Design review of a nanobody against Glutaredoxin 3

The starting design was a 120-residue nanobody modelled against Glutaredoxin 3, where it lay across several strands, the end of a helix and the adjoining loops.

Target sequence: MSWVMMTKPGCNYCTKAKALLKSNNISFSVSDHDTPEKVQRFKDAGYTTFPQIFHDGVRIGGFDDLEQYLEV

Starting binder sequence: DVQLVESGGGLVQAGGSLRLSCAASGFIPLNATLYWGRQAPGKGREWVSFIIEVADVVAYASSVKGRFTISRDNAKNTLYLQMNNLKPEDTALYYCAKEEIRGGRDYLSWGQGTQVTVSS

Folding the sequences together gives this model.
């Protein structure tokens, strides 16, 4: 099992994404970007929004992408 | 364009250790996922371990967790797999890979692999 989510403090869509994974009985790891250095690393990778979600190392995208990936 | 070249395979007795290396010939984007995978005789490819660089997260397949360790040396542009307590079922061609999703398309590059053979 390998679900990973990149998050930031105070991120509403991160909270929604966590709830969605939990409701699907999926365990996940969080990489929280709570320092300026981590945020800069996130931007250097070409990302602009949180969350960013990975399944088995493959990027799914954000919350809307997670919804499509899991459902329905 | 990045070439991936694996090394460090060989014949080892069960319970032994090996360290695999994967040298990259060019720039690896921060948004890539770096994998070690393997293919046993007569079986399909399976991932063994990976690093999501930007997230600073590593993961392992359940069959190797606690025995294998993935790591990277950015200065040497090299990915490693430390394999401990090897078992005959770990016998496989081991390869490194880079995966990147761009514009909704999956871009996957693989090395040629290095053979690991574990005797009982």
């Amino acid at each position: 099992m390998s679900w990973v989510m990149m998050t930031k403090p105070g991120c509403n869509y991160c909270t929604k994404a966590k709830a969605l994974l939990k409701s699907n009985n999926i365990s996940f790891s969080v990489s929280d970007h709570d320092t300026p250095e981590k945020v800069q690393r996130f931007k250097d990778a070409g990302y602009t929004t949180f969350p960013q979600i990975f399944h088995d190392g493959v990027r799914i995208g954000g919350f809307d992408d997670l919804e499509q990936y899991l459902e329905v | 364009d990045v070439q991936l070249v694996e090394s460090g395979g060989g014949l080892v007795q069960a319970g032994g250790s090996l360290r695999l290396s994967c040298a990259a010939s060019g720039f690896i984007p921060l948004n890539a996922t770096l994998y070690w995978g393997r293919q046993a005789p007569g079986k399909g490819r399976e991932w063994v371990s990976f690093i999501i660089e930007v997230a600073d997260v590593v993961a392992y397949a359940s069959s190797v967790k606690g025995r294998f360790t993935i790591s990277r040396d950015n200065a040497k542009n090299t990915l490693y797999l430390q394999m401990n307590n090897l078992k005959p079922e770990d016998t496989a061609l081991y390869y490194c890979a880079k995966e990147e999703i761009r514009g909704g398309r999956d871009y996957l590059s693989w090395g040629q692999g290095t053979q690991v053979t574990v005797s009982s």

In the binder's CDR1 (numbering is sequential along each chain), Leu30 and Asn31 rested against the target helix around Ala45, while Thr33 and Tyr35 hydrogen-bonded to the backbone of target Gly57 and Asp56, respectively. CDR2 laid Phe50, Ile52, Val54, Ala55 and Val57 over a largely nonpolar surface that included target Val4, Met6 and Phe54. Framework Trp47 and CDR3 Glu99 completed the interface. All structures and effects on binding described here were computational predictions, and none was measured.

1. The Val57Arg form of the binder was predicted to grip the target less tightly than the starting design. This CDR2 valine had rested against target Val4, and the variant could not be placed reliably. A long, charged side chain was probably a poor partner for that small nonpolar one.

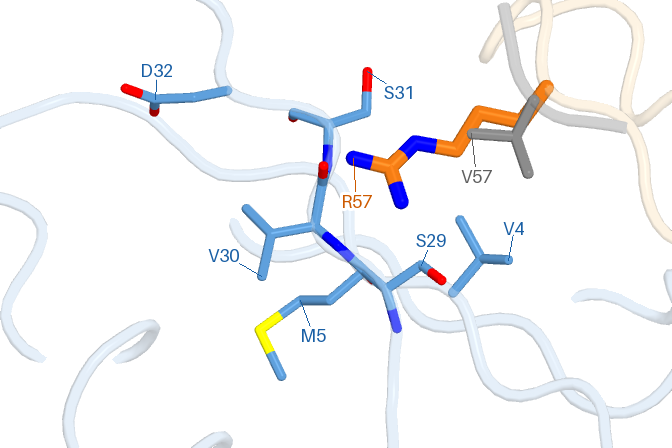
Val57Arg overlaid on the earlier pose near target Val4 and Ser31, with the old side chain gray, the new one orange and target residues blue. The close-ups each come from a single predicted structure, whose polar contacts are dashed; the text goes by what most predictions agree on, which may be fewer bonds.

2. With Val54Phe, predicted binding came out far weaker than for the current lead, still the starting design. The CDR2 valine had sat against target Met6 and Ala45, whereas the variant's pose was uncertain. Since phenylalanine is also nonpolar, its bulk was the likely problem.

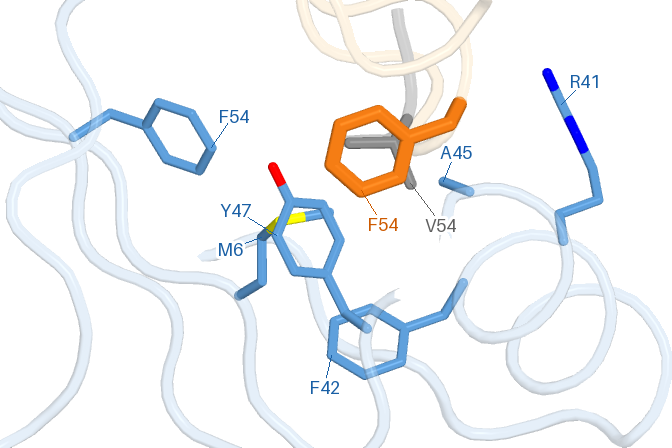
Val54Phe with target Met6, Phe42, Ala45 and Tyr47.

3. What Leu30His produced in the model was weaker binding. The CDR1 leucine had lain along target Arg41, Asp44 and Ala45. No dependable pose emerged for histidine, whose rigid, polar ring may have matched that helix surface less well.

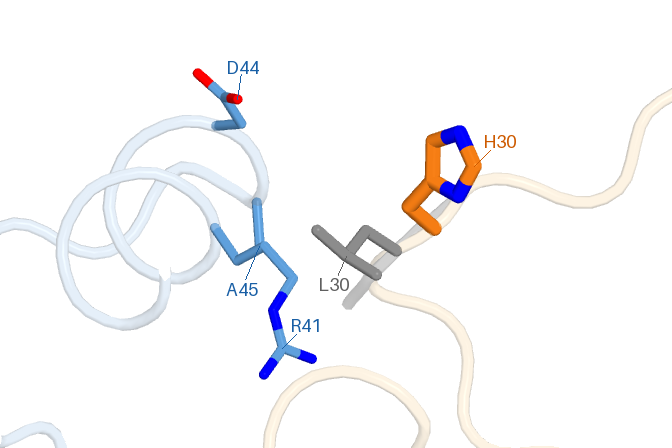
Leu30His with target Arg41, Asp44 and Ala45.

4. The Val54Lys form was expected to hold the target far less tightly. Its placement was unresolved, but putting a charge where valine had met target Met6 and Ala45 plausibly carried a steep cost in shedding water.

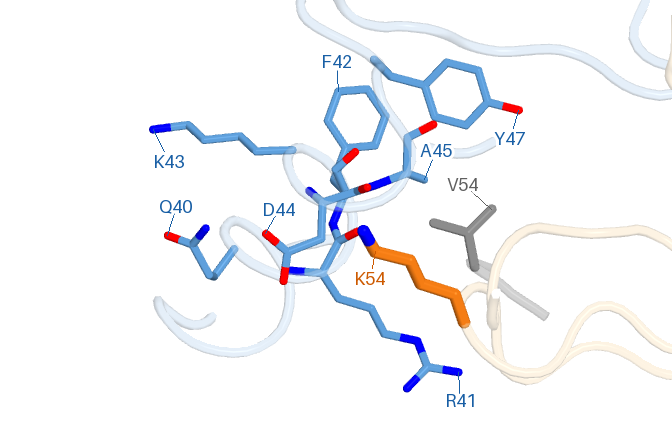
Val54Lys overlaid on the earlier pose near target Arg41, Ala45 and Tyr47.

5. With Ala55Leu, computed binding came out far weaker than for the current lead. The CDR2 alanine had touched target Met6 while its backbone hydrogen-bonded to target Ser31. The variant gave no trustworthy pose, and such a close backbone approach may have left little room for a larger side chain.

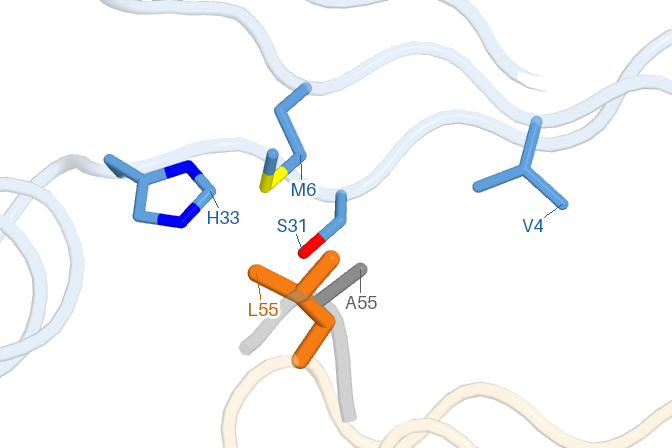
Ala55Leu overlaid on the earlier pose near target Met6, Ser31 and His33.

6. Val54Gln produced weaker predicted binding, though the drop was smaller than with phenylalanine or lysine. Its contacts could not be assigned. Neutral, flexible glutamine was perhaps easier to accommodate beside target Met6 and Ala45, yet still too long and polar to stand in for valine.

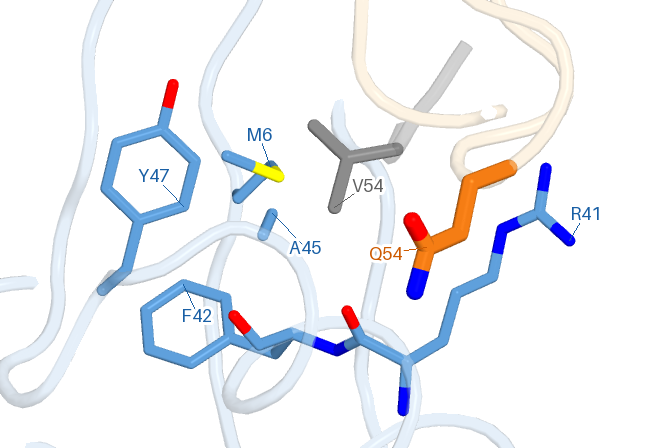
Val54Gln overlaid on the earlier pose near target Met6, Ala45 and Tyr47.

7. The Ile52Trp form was modelled as gripping less tightly. This CDR2 isoleucine had nestled against target Val4, Phe54 and Gly57. The variant's position was uncertain, but the broad indole ring probably fitted that patch less neatly.

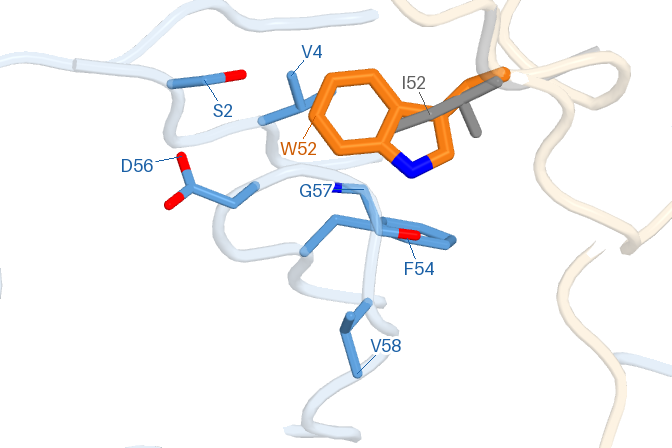
Ile52Trp overlaid on the earlier pose near target Val4, Phe54 and Gly57.

8. With Ile52Asn, predicted binding fell far below that of the current lead. No reliable pose showed what replaced the isoleucine's contacts with target Val4 and Phe54. Set beside tryptophan, the result suggested that a small polar group cost more here than excess bulk.

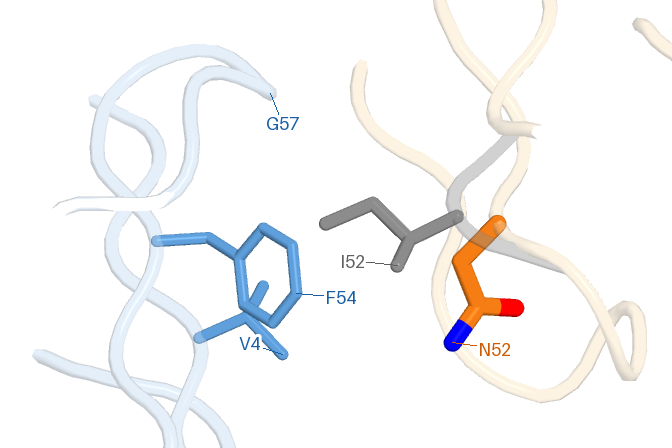
Ile52Asn overlaid on the earlier pose near target Val4, Phe54 and Gly57.

9. What Ile101Trp produced was tighter predicted binding. Both the old and the new CDR3 side chain only grazed target Arg59, so the contacts did not explain the gain. This variant became the current lead.

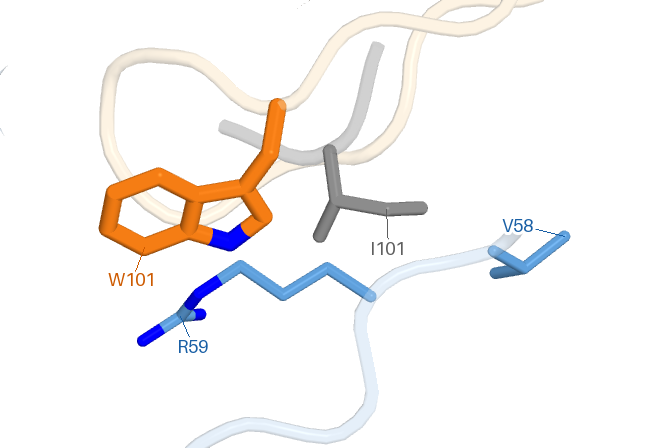
Ile101Trp with target Val58 and Arg59.

10. The Phe50His form was predicted to grip far less tightly than the current lead. The CDR2 phenylalanine had covered target Ser2, Asp56 and Gly57, and the variant could not be positioned with confidence. Histidine kept a ring, but presumably one too small or polar for the role.

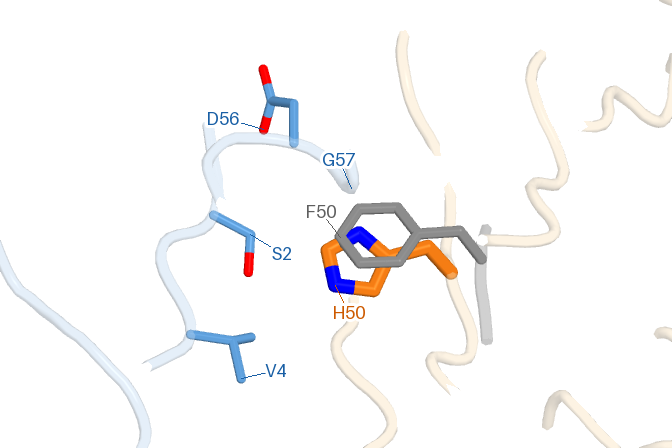
Phe50His with target Ser2, Val4, Asp56 and Gly57.

11. With Ala55Gln, modelled binding came out far weaker. As with leucine, no clear pose remained to compare with alanine's contacts at target Met6 and Ser31. Similar losses from polar and nonpolar replacements pointed to size as the constraint.

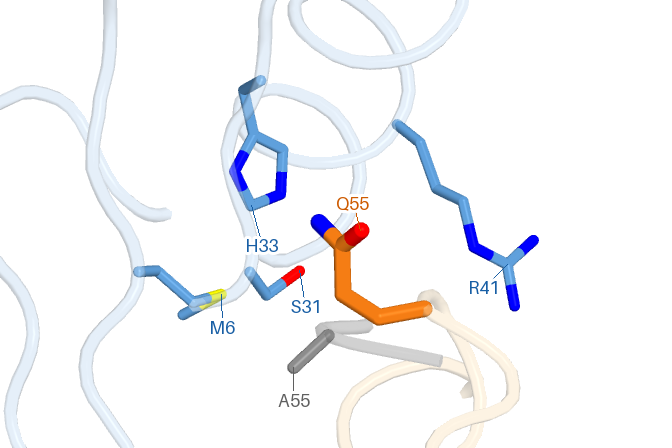
Ala55Gln overlaid on the earlier pose near target Met6, Ser31 and His33.

12. Glu99Leu produced tighter computed binding. Both CDR3 side chains lay against target Val58, a nonpolar partner that probably suited leucine better than a carboxylate. Target Tyr47 also gained a contact with binder Trp101 and lost one with binder Asn31. The mutation was kept, making Ile101Trp + Glu99Leu the current lead.

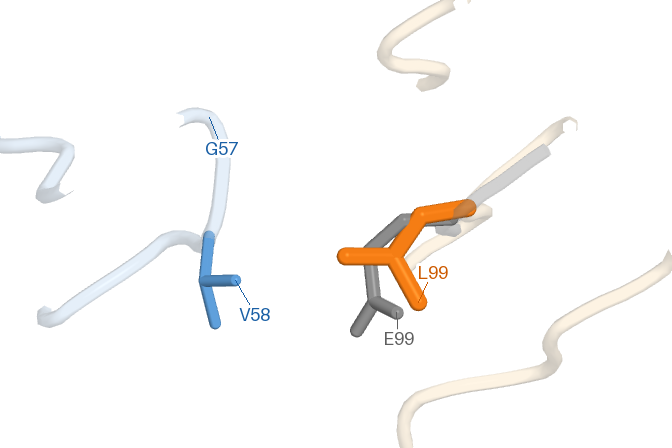
Glu99Leu with target Gly57 and Val58.

13. The Thr33Gln form was expected to grip far less tightly. In CDR1, glutamine still touched target Gly57 and reached target Phe54, but lacked threonine's hydrogen bond to the Gly57 backbone. Binder Tyr35 also lost its bond to target Asp56, and binder Leu30 left target Arg41 and Asp44. In exchange, binder Asn31 bonded to the backbone of target Ala45 and regained target Tyr47, while binder Asp56 formed a salt bridge with target Arg41. These gains apparently could not offset the loosened hold on the loop and helix.

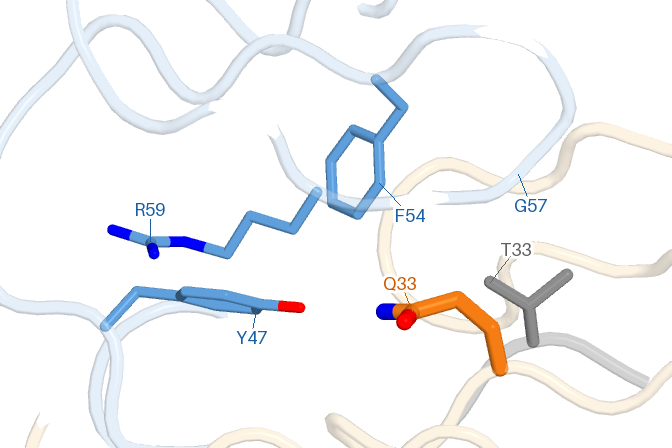
Thr33Gln with target Tyr47, Phe54, Gly57 and Arg59.

14. With Phe50Gln, predicted binding came out far weaker than for the current lead. The variant had no dependable pose. Together with the histidine result, this suggested that the surface at target Ser2, Asp56 and Gly57 preferred a broad nonpolar ring.

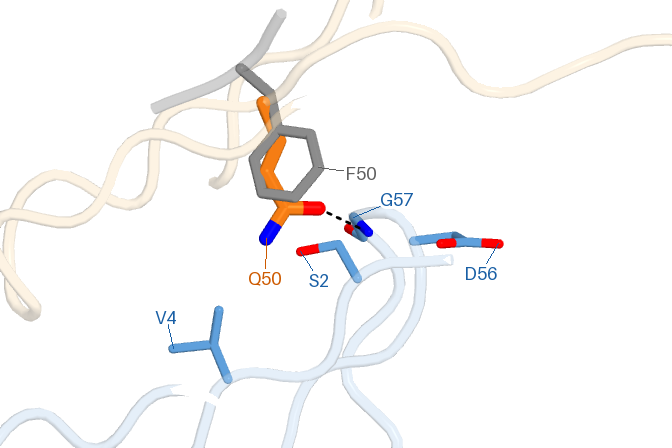
Phe50Gln with target Ser2, Val4, Asp56 and Gly57.

15. What Glu53Leu produced in the model was tighter binding. This CDR2 position hydrogen-bonded to target Arg41 through its backbone both before and after, and binder Leu30 lost contact with target Asp44. Nothing in these contacts accounted for the improvement. Glu53Leu joined the two mutations already in the current lead.

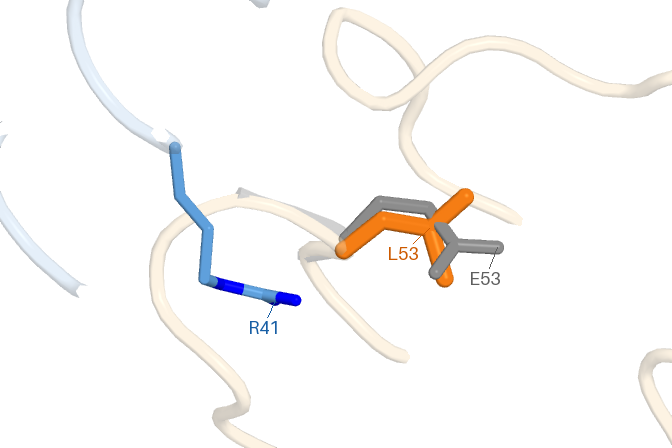
Glu53Leu with target Arg41.

16. The Asp56Glu form of the binder was predicted to grip about as tightly as the current lead. The CDR2 aspartate had made no consistent target contact, whereas the longer glutamate lay against target Arg41 and formed a salt bridge with it. The cost of ordering and desolvating the pair may have cancelled its benefit, and the mutation was not kept.

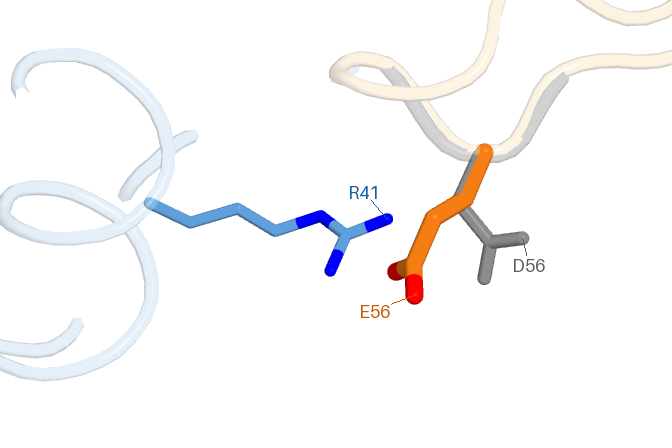
Asp56Glu with target Arg41.

17. With Val54Asp, computed binding came out far weaker. In the current lead, valine touched target Met6, Ala45 and Tyr47. Aspartate lost Ala45 and hydrogen-bonded to target His33, while binder Leu53 lost its backbone bond to target Arg41. Binder Asn31 regained target Tyr47 and binder Tyr35 bonded to the backbone of target Gly57, but the penalty for a charge among nonpolar neighbors probably dominated.

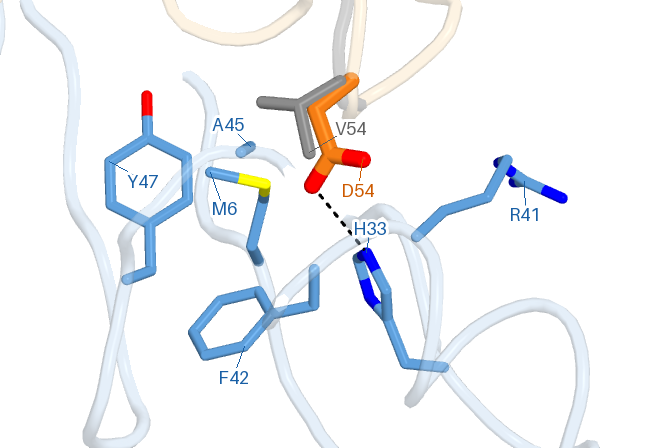
Val54Asp with target Met6, His33, Ala45 and Tyr47.

18. Ala59Val left predicted binding essentially unaltered. The CDR2 alanine had only brushed target Ser2, and valine added an equally faint contact with target Val4. The position seemed too peripheral for this change to matter, and alanine was retained.

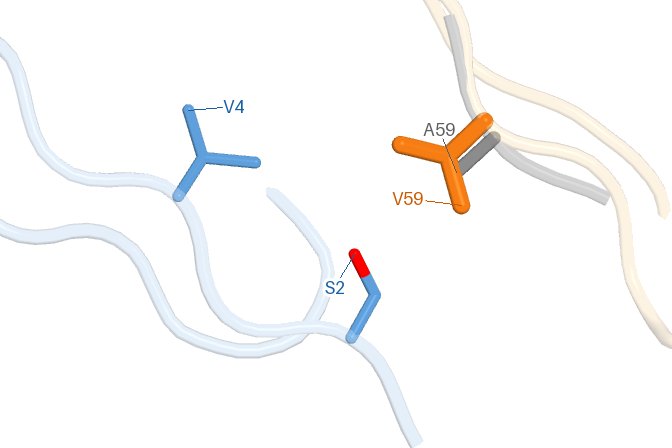
Ala59Val with target Ser2 and Val4.

The best design overall was Glu53Leu + Glu99Leu + Ile101Trp, predicted to bind far better than the starting design. In its confidently modelled interface, binder Trp101 rested against both Tyr47 and Arg59 of the target.

Final binder sequence: DVQLVESGGGLVQAGGSLRLSCAASGFIPLNATLYWGRQAPGKGREWVSFIILVADVVAYASSVKGRFTISRDNAKNTLYLQMNNLKPEDTALYYCAKLEWRGGRDYLSWGQGTQVTVSS

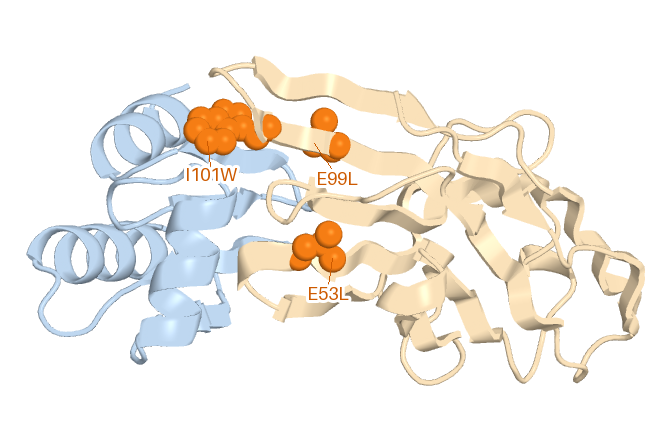
The whole final complex, with the target pale blue, the binder pale orange and the side chains that differ from the start as orange spheres.

Against this target, the predictions favored a closely fitted, nonpolar CDR2: phenylalanine at binder position 50, isoleucine at 52, valine at 54 and 57, and a residue as small as alanine at 55. In CDR1 they favored Leu30 against the helix and the short Thr33, which along with Tyr35 hydrogen-bonded to the backbone of the target's Asp56 and Gly57 loop. They also preferred leucine over glutamate at binder positions 53 and 99, and tryptophan at 101, although only position 99 offered a ready chemical explanation. The changes to avoid were charge or bulk at 54, larger side chains at 33 and 55, polar replacements at 50 and 52 and, less severely, tryptophan at 52, glutamine at 54, histidine at 30 and arginine at 57. An added salt bridge or hydrogen bond was not in itself a sign of stronger predicted binding.